# Designing a minibinder for Listeria PTS sugar transporter subunit IIA

Target sequence: MRDLLIVTHGKFGEELIKSAAMIIGENESIHAISLMPEEGPTDLQQKIEQLIDQKPTLKDAIVMADLLGGTPCNVLLRMMDDHPNWAVYSGVNLPMILSFVNQQFLESEEDRIMADGKEGIVDIRVLKTSLLMDEDE

Starting binder: MSKELKKIVFNKIEEILKRVAAKSKKPYGKHVRVVVEFHDKEIIVHAISLSPLLSKKLREEFKREVRELFKKYNINKELEVHFVQ

Backbone model:
Amino acid sequence: MRDLLIVTHGKFGEELIKSAAMIIGENESIHAISLMPEEGPTDLQQKIEQLIDQKPTLKDAIVMADLLGGTPCNVLLRMMDDHPNWAVYSGVNLPMILSFVNQQFLESEEDRIMADGKEGIVDIRVLKTSLLMDEDE
Amino acid sequence: MSKELKKIVFNKIEEILKRVAAKSKKPYGKHVRVVVEFHDKEIIVHAISLSPLLSKKLREEFKREVRELFKKYNINKELEVHFVQ
């Protein structure tokens, strides 16, 4: 069973975890590492390595970065050579975190994280238009 | 519970929520999500839908159908359901 590691510019990942906790409660298997404004790729990699030393379960983690092509994602891409069992995604959102919690309890090799993240993005204007048409009937 | 049974139960709970939410007079009830926690003595279900569309009657129907599912698969665990707002 794998833990979740979220790696982001600033404290975005920490705040995502707090937001998820408002929905489903605290989860000890979800961790965050922040790239702070004064830090570079080497600083971030060291912080990730230090966390893995403290929590060896992260050697086989599910990993989520905020922005494809950003420093968090690029550092993770480089580190994948030493972590072949990592599953790494970009574009982290709350639906992806909730999907992780389901996978954690299902103990499933099937991974719905990307699909659940995409399905959680909906143009609400389209949804609202559909509601107005139903009310006219 | 085996991995196979957990997957079956998860899929059926999701199906139940979709069907119950579809009984709402508002069409966006099809946008549902469940988070299911399988613990030793209980199963916790977080039902995520547009909360105003799930009347008290529909929420009780969901709980009843999940309990019937537990009975069908001989699941001897407590059920806790949270309707997320």

All structures and binding outcomes described here are computed, not measured.

## The binder's loops and helices

Round 1. What do H39E, in a binder loop, and H82D, in strand 3, do together?

Prediction: Binding is greatly reduced relative to the starting design, which remains the reference. The binder's His39 rests against target Phe105, whereas Glu39 makes no lasting contact. Asp82 only grazes target Ile23. Losing the ring contact may matter, but neither substitution is tested alone.

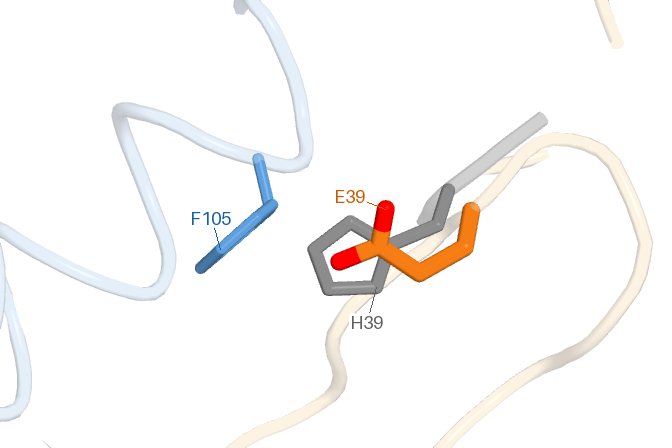
H39E near target Phe105, with the old side chain gray, the new one orange and target residues blue. Each close-up shows one of several predicted models, with close polar atoms joined by dashes; the text goes by what most predictions agree on, which may be fewer bonds.

Round 2. How does K26R, in helix 2, fare?

Prediction: Binding is essentially unchanged, and the reference stays. Lys26 only brushes target Glu135, and arginine keeps the charge without finding a steady partner.

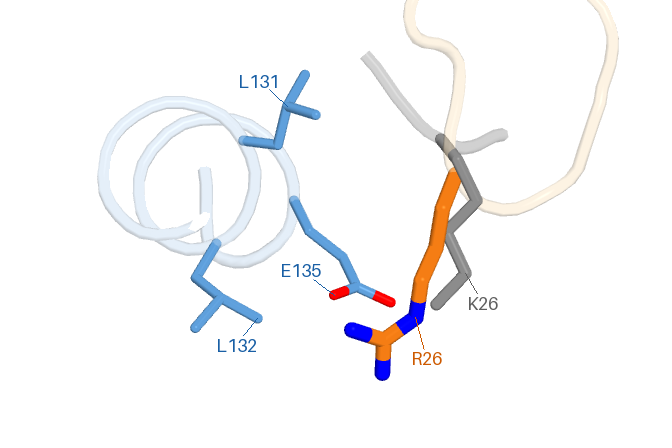
K26R with target Leu131, Leu132 and Glu135.

Round 3. What follows from K6E in helix 1, P27R in helix 2 and L50N in a loop?

Prediction: Binding is sharply reduced, and the complex cannot be modelled reliably. In the reference, Lys6 hydrogen-bonds to the target's Phe105 backbone, touches its Leu106 and forms a salt bridge with its Glu107. Binder Pro27 and Leu50 lie against target Leu131 and Leu127, respectively. Charge reversal beside Glu107 and lost nonpolar contact are both plausible causes.

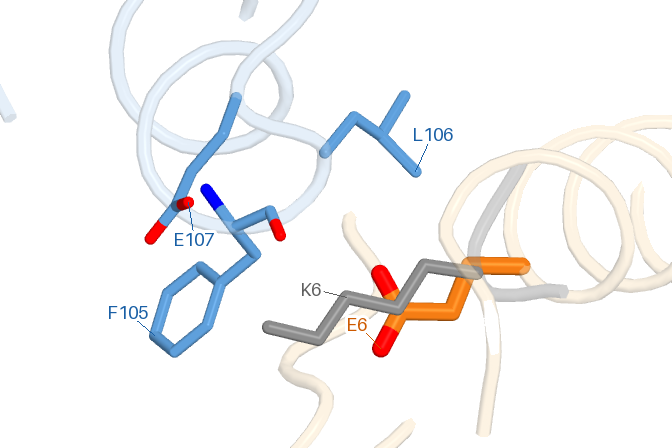
K6E with target Phe105, Leu106 and Glu107.

Round 4. What about K3L in helix 1, combined with Y28D in helix 2 and L50M?

Prediction: The combination reduces binding. Leu3 keeps contact with target Glu107 and adds Leu106, while Met50 still meets target Leu127. Asp28, however, gives up the tyrosine's contacts with target Leu127 and Leu131, and binder Phe38 loses target Leu106. A small, charged side chain probably suits these leucines poorly, though its effect is not isolated.

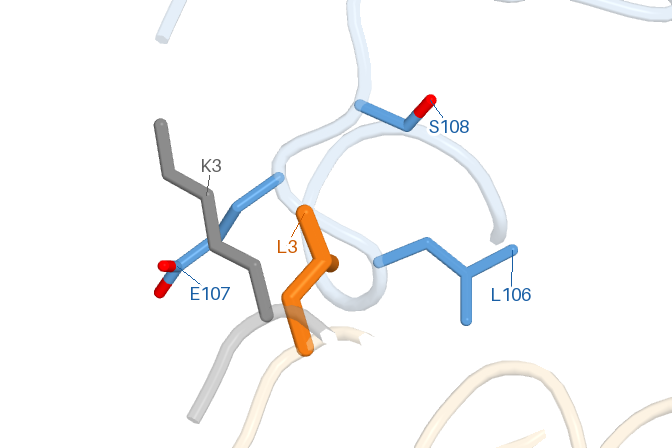
K3L with target Leu106, Glu107 and Ser108.

Round 5. What does Y28W do alone?

Prediction: There is no appreciable change in binding, so tyrosine stays. Tryptophan keeps the contact with target Leu131 but not Leu127, suggesting that a large ring here need not reach both.

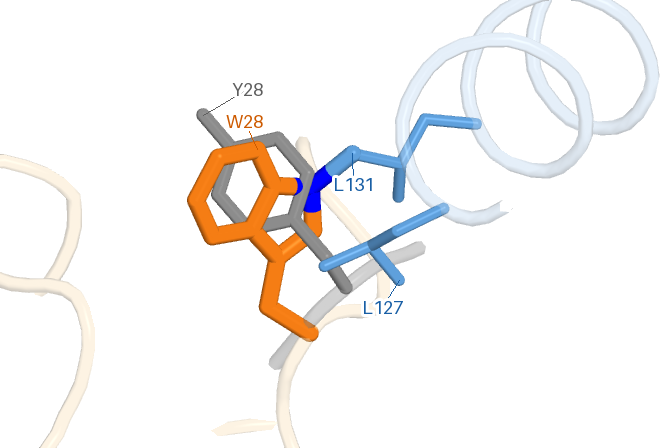
Y28W with target Leu127 and Leu131.

Round 6. How does the binder respond to K26L?

Prediction: Binding remains about the same, and leucine is not adopted. It trades a glancing contact with target Glu135 for one with Leu131. Binder Pro27 gains target Leu127 and binder Ile48 gains target Ile23, without evident benefit. Side chain 26 appears to matter little.

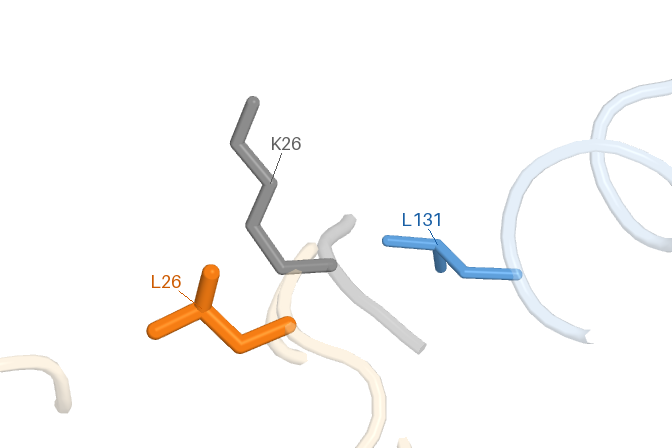
K26L near target Leu131, with the old binder laid onto the new pose.

## Strand 1 and its surroundings

Round 7. What happens with V36I, in strand 1, plus L50Q?

Prediction: Binding is reduced. Ile36 preserves the backbone hydrogen bond to target Asn102, but polar Gln50 leaves target Leu127. Although binder Tyr28 picks up target Ile124, the lost leucine contact may outweigh it. The extra bulk at 36 could also contribute.

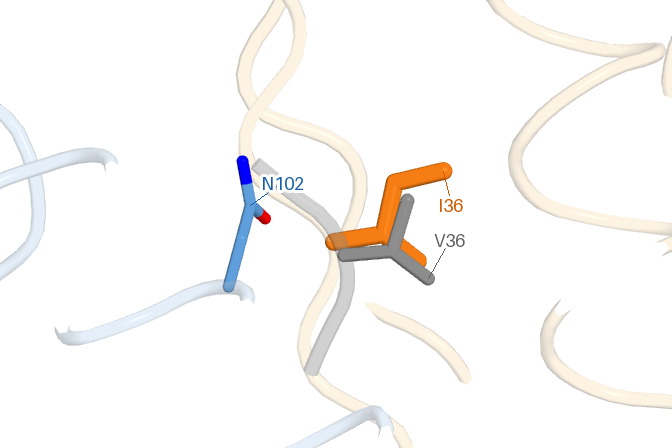
V36I with target Asn102.

Round 8. What is the effect of V35A, V36L and E37A, all in strand 1?

Prediction: A large reduction in binding results, with no dependable model of the complex. In the reference, Val35 nestles among target Ile24, Leu98, Val101 and Asn102. The backbone of binder Val36 bonds to that asparagine, and binder Glu37 touches target Phe105. Alanine would probably underfill the Val35 site, and replacing both valines may weaken the strand, but the causes cannot be separated.

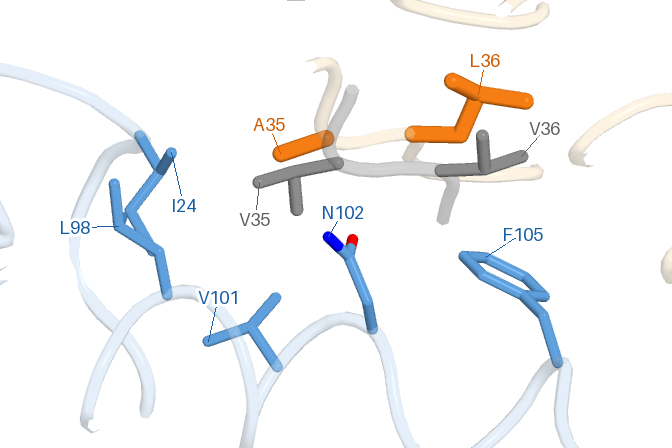
V35A and V36L with target Ile24, Leu98, Val101, Asn102 and Phe105.

## Helix 1 and the binder's loops

Round 9. How does K6G fare by itself?

Prediction: Glycine reduces binding. The salt bridge to target Glu107 and the hydrogen bond to target Phe105 disappear, leaving a faint touch on Leu106. Binder Lys3 gains a bond to the target's Glu107 backbone, which apparently does not compensate. Glycine may also loosen the helix.

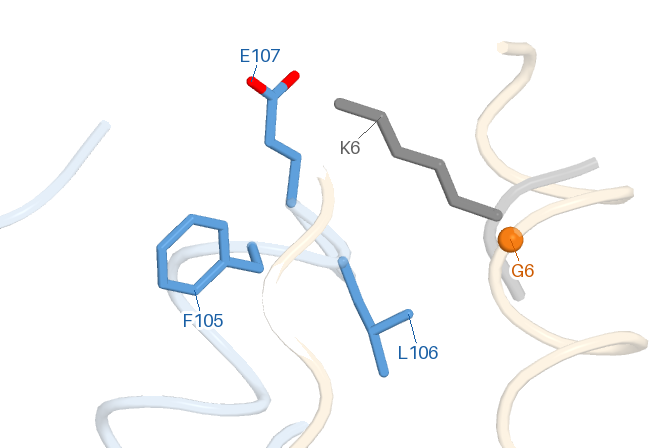
K6G with target Phe105, Leu106 and Glu107.

Round 10. What comes of pairing N11D, in helix 1, with L50K?

Prediction: Binding is reduced by this pair. Position 11 loses only a marginal contact with target Arg112, while Lys50 abandons target Leu127 and merely skims Val122. Binder Ile48 gains target Ile23, but binder Lys7 loses its salt bridge to target Glu110. As with glutamine, a polar side chain at 50 seems a poor partner for leucine.

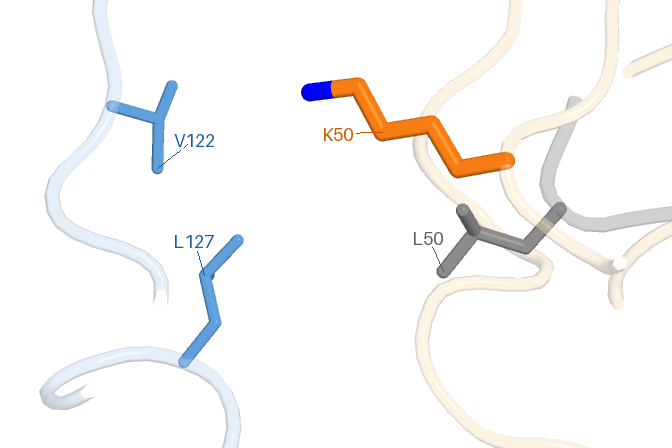
L50K with target Val122 and Leu127.

Round 11. What do K6R and E14Q, in helix 1, do alongside H39L?

Prediction: Binding is strongly reduced. Arg6 retains the bonds to target Phe105 and Glu107, though not the Leu106 contact. Neutral Gln14 forfeits the salt bridge to target Arg112. Both Leu39 and binder Phe38 lose target Phe105, while binder Val35 shifts from target Val101 to Phe105. These losses may add up.

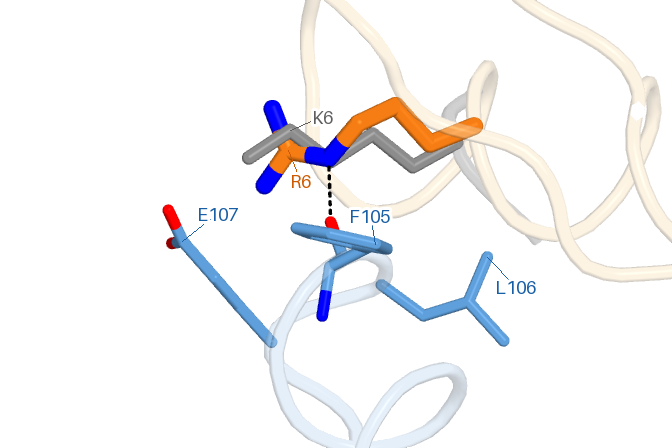
K6R with target Phe105, Leu106 and Glu107.

## Around target Phe105 and Leu131

Round 12. What results from P27E, E37Q and H82D together?

Prediction: Binding is improved, and this design becomes the reference. Glu27 extends proline's contact with target Leu131 to Leu127 and Ser130. Its backbone also hydrogen-bonds to target Asp134, despite their like charges. Gln37 stays against target Phe105 and bonds to the target's Ile24 backbone, as an amide can donate a hydrogen bond where a carboxylate cannot. Asp82 again just grazes target Ile23. The new bonds may explain the gain, but no single substitution can be credited.

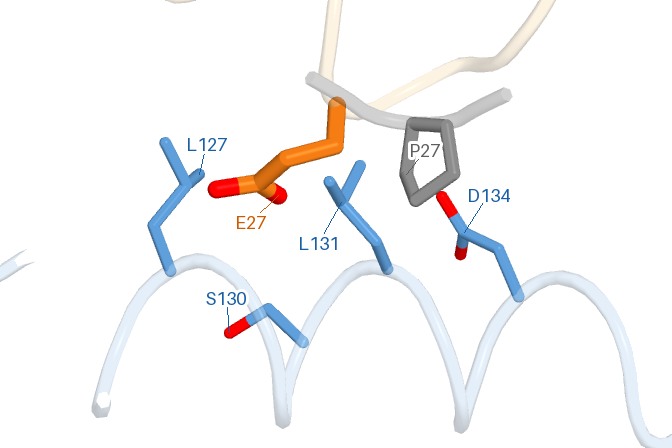
P27E with target Leu127, Ser130, Leu131 and Asp134.

Round 13. What does the loop substitution D40E do?

Prediction: Binding is effectively unchanged, so Asp40 stays. Neither acidic side chain makes sustained contact with the target.

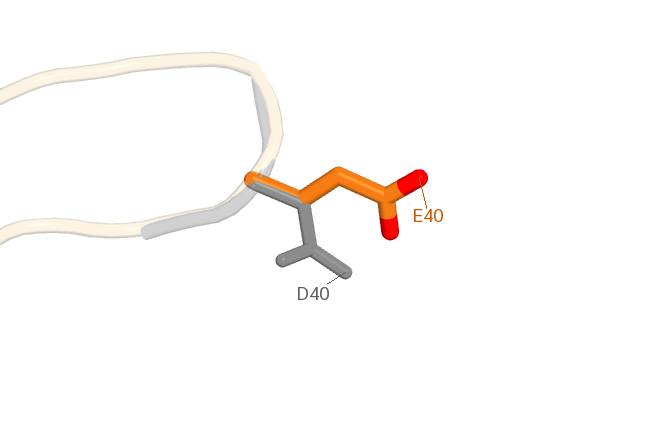
D40E, with no target residue close enough to draw.

Round 14. How does F38E, in strand 1, affect the design?

Prediction: It improves binding and joins the reference. Glu38 keeps contact with target Phe105 but gives up Leu106. Binder Lys6, Phe10 and Val36 now meet target Phe105, while binder Gln37 and His39 leave it, and Lys6 leaves target Leu106. Removing a bulky ring may let the target's phenylalanine settle between helix 1 and strand 1.

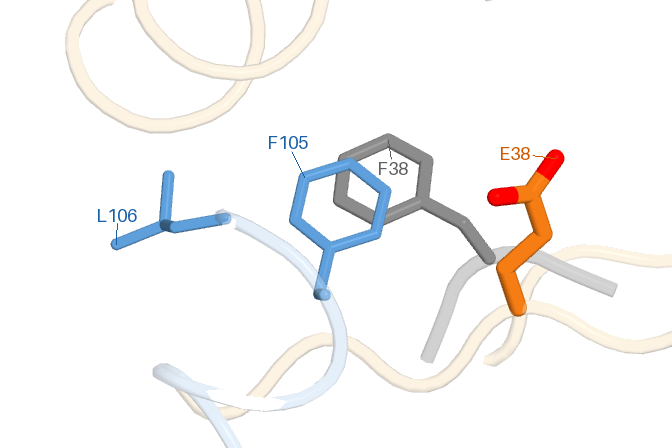
F38E with target Phe105 and Leu106.

Round 15. What happens with F10H, in helix 1?

Prediction: Binding is reduced, so phenylalanine is retained. Phe10 lies against target Asn102, Phe105 and Leu106. Histidine hydrogen-bonds to that asparagine and keeps Leu106, but loses Phe105, and binder Val35 loses target Leu98. Nonpolar coverage seems worth more here than the added bond.

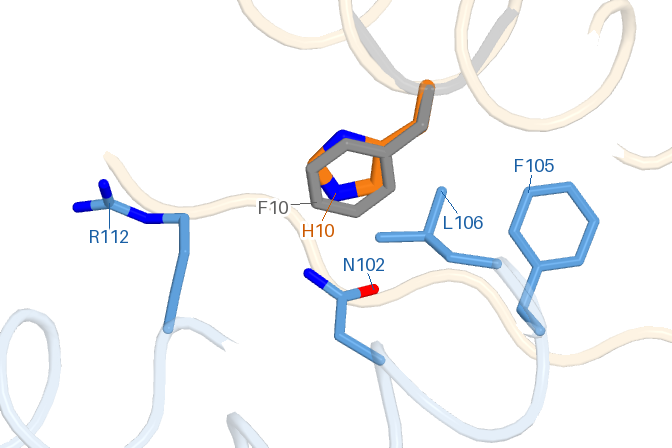
F10H with target Asn102, Phe105, Leu106 and Arg112.

Round 16. What do N11D and the loop substitution K25G do together?

Prediction: Improved binding makes this the new reference. Position 11 has no steady target contact before or after. In the previous reference, Lys25 bonds to the target's Leu131 backbone and touches its Leu131 and Asp134, whereas glycine only brushes Asp134. The contacts do not explain the gain, and neither substitution is isolated.

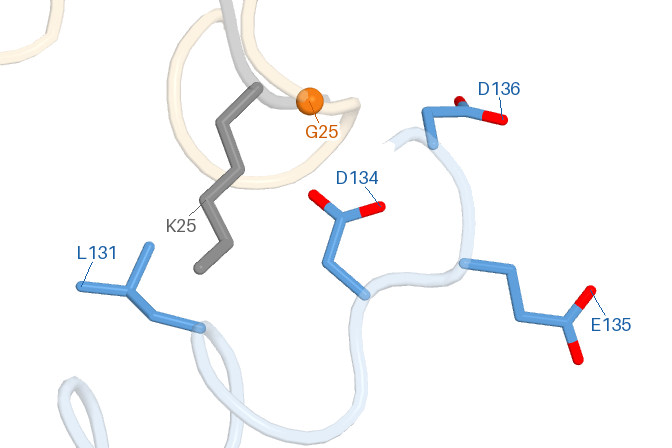
K25G with target Leu131, Asp134, Glu135 and Asp136.

## What the target wants from a binder

The best design comes from round 16 and carries N11D, K25G, P27E, E37Q, F38E and H82D. Its predicted binding is greatly improved over the start, and its interface is modelled with confidence.

Final binder: MSKELKKIVFDKIEEILKRVAAKSGKEYGKHVRVVVQEHDKEIIVHAISLSPLLSKKLREEFKREVRELFKKYNINKELEVDFVQ

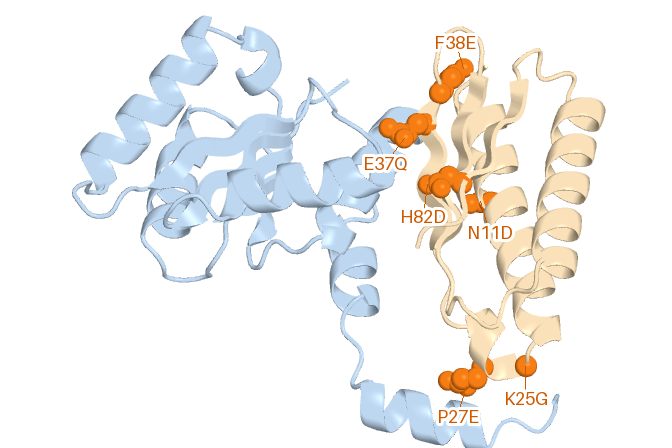
The final complex, with the target pale blue, the binder pale orange and side chains that differ from the start as orange spheres.

The predictions favor a strand that places nonpolar Val35 among target Ile24, Leu98 and Val101, with the backbone at binder positions 34 and 36 bonded to target Asn102. Target Phe105 and Leu106 suit a nonpolar ring at binder position 10, while glutamate does better than phenylalanine at 38. Around this core, the favored design pairs binder Lys6, Glu14 and Arg33 with target Glu107, Arg112 and Asp116, respectively.

The target's Leu127 and Leu131 patch appears to want leucine at binder position 50 and an aromatic ring at 28. Binder Glu27 and Gln37 add hydrogen bonds, though they are favored only as part of a group. The substitutions tried at binder positions 26 and 40 make little difference.

The predictions argue against glycine at binder position 6 and histidine at 10. Less certainly, because these come in combinations, they discourage acidic residues at 6 or 28, a neutral one at 14, a smaller one at 35, replacing His39, and polar side chains at 50.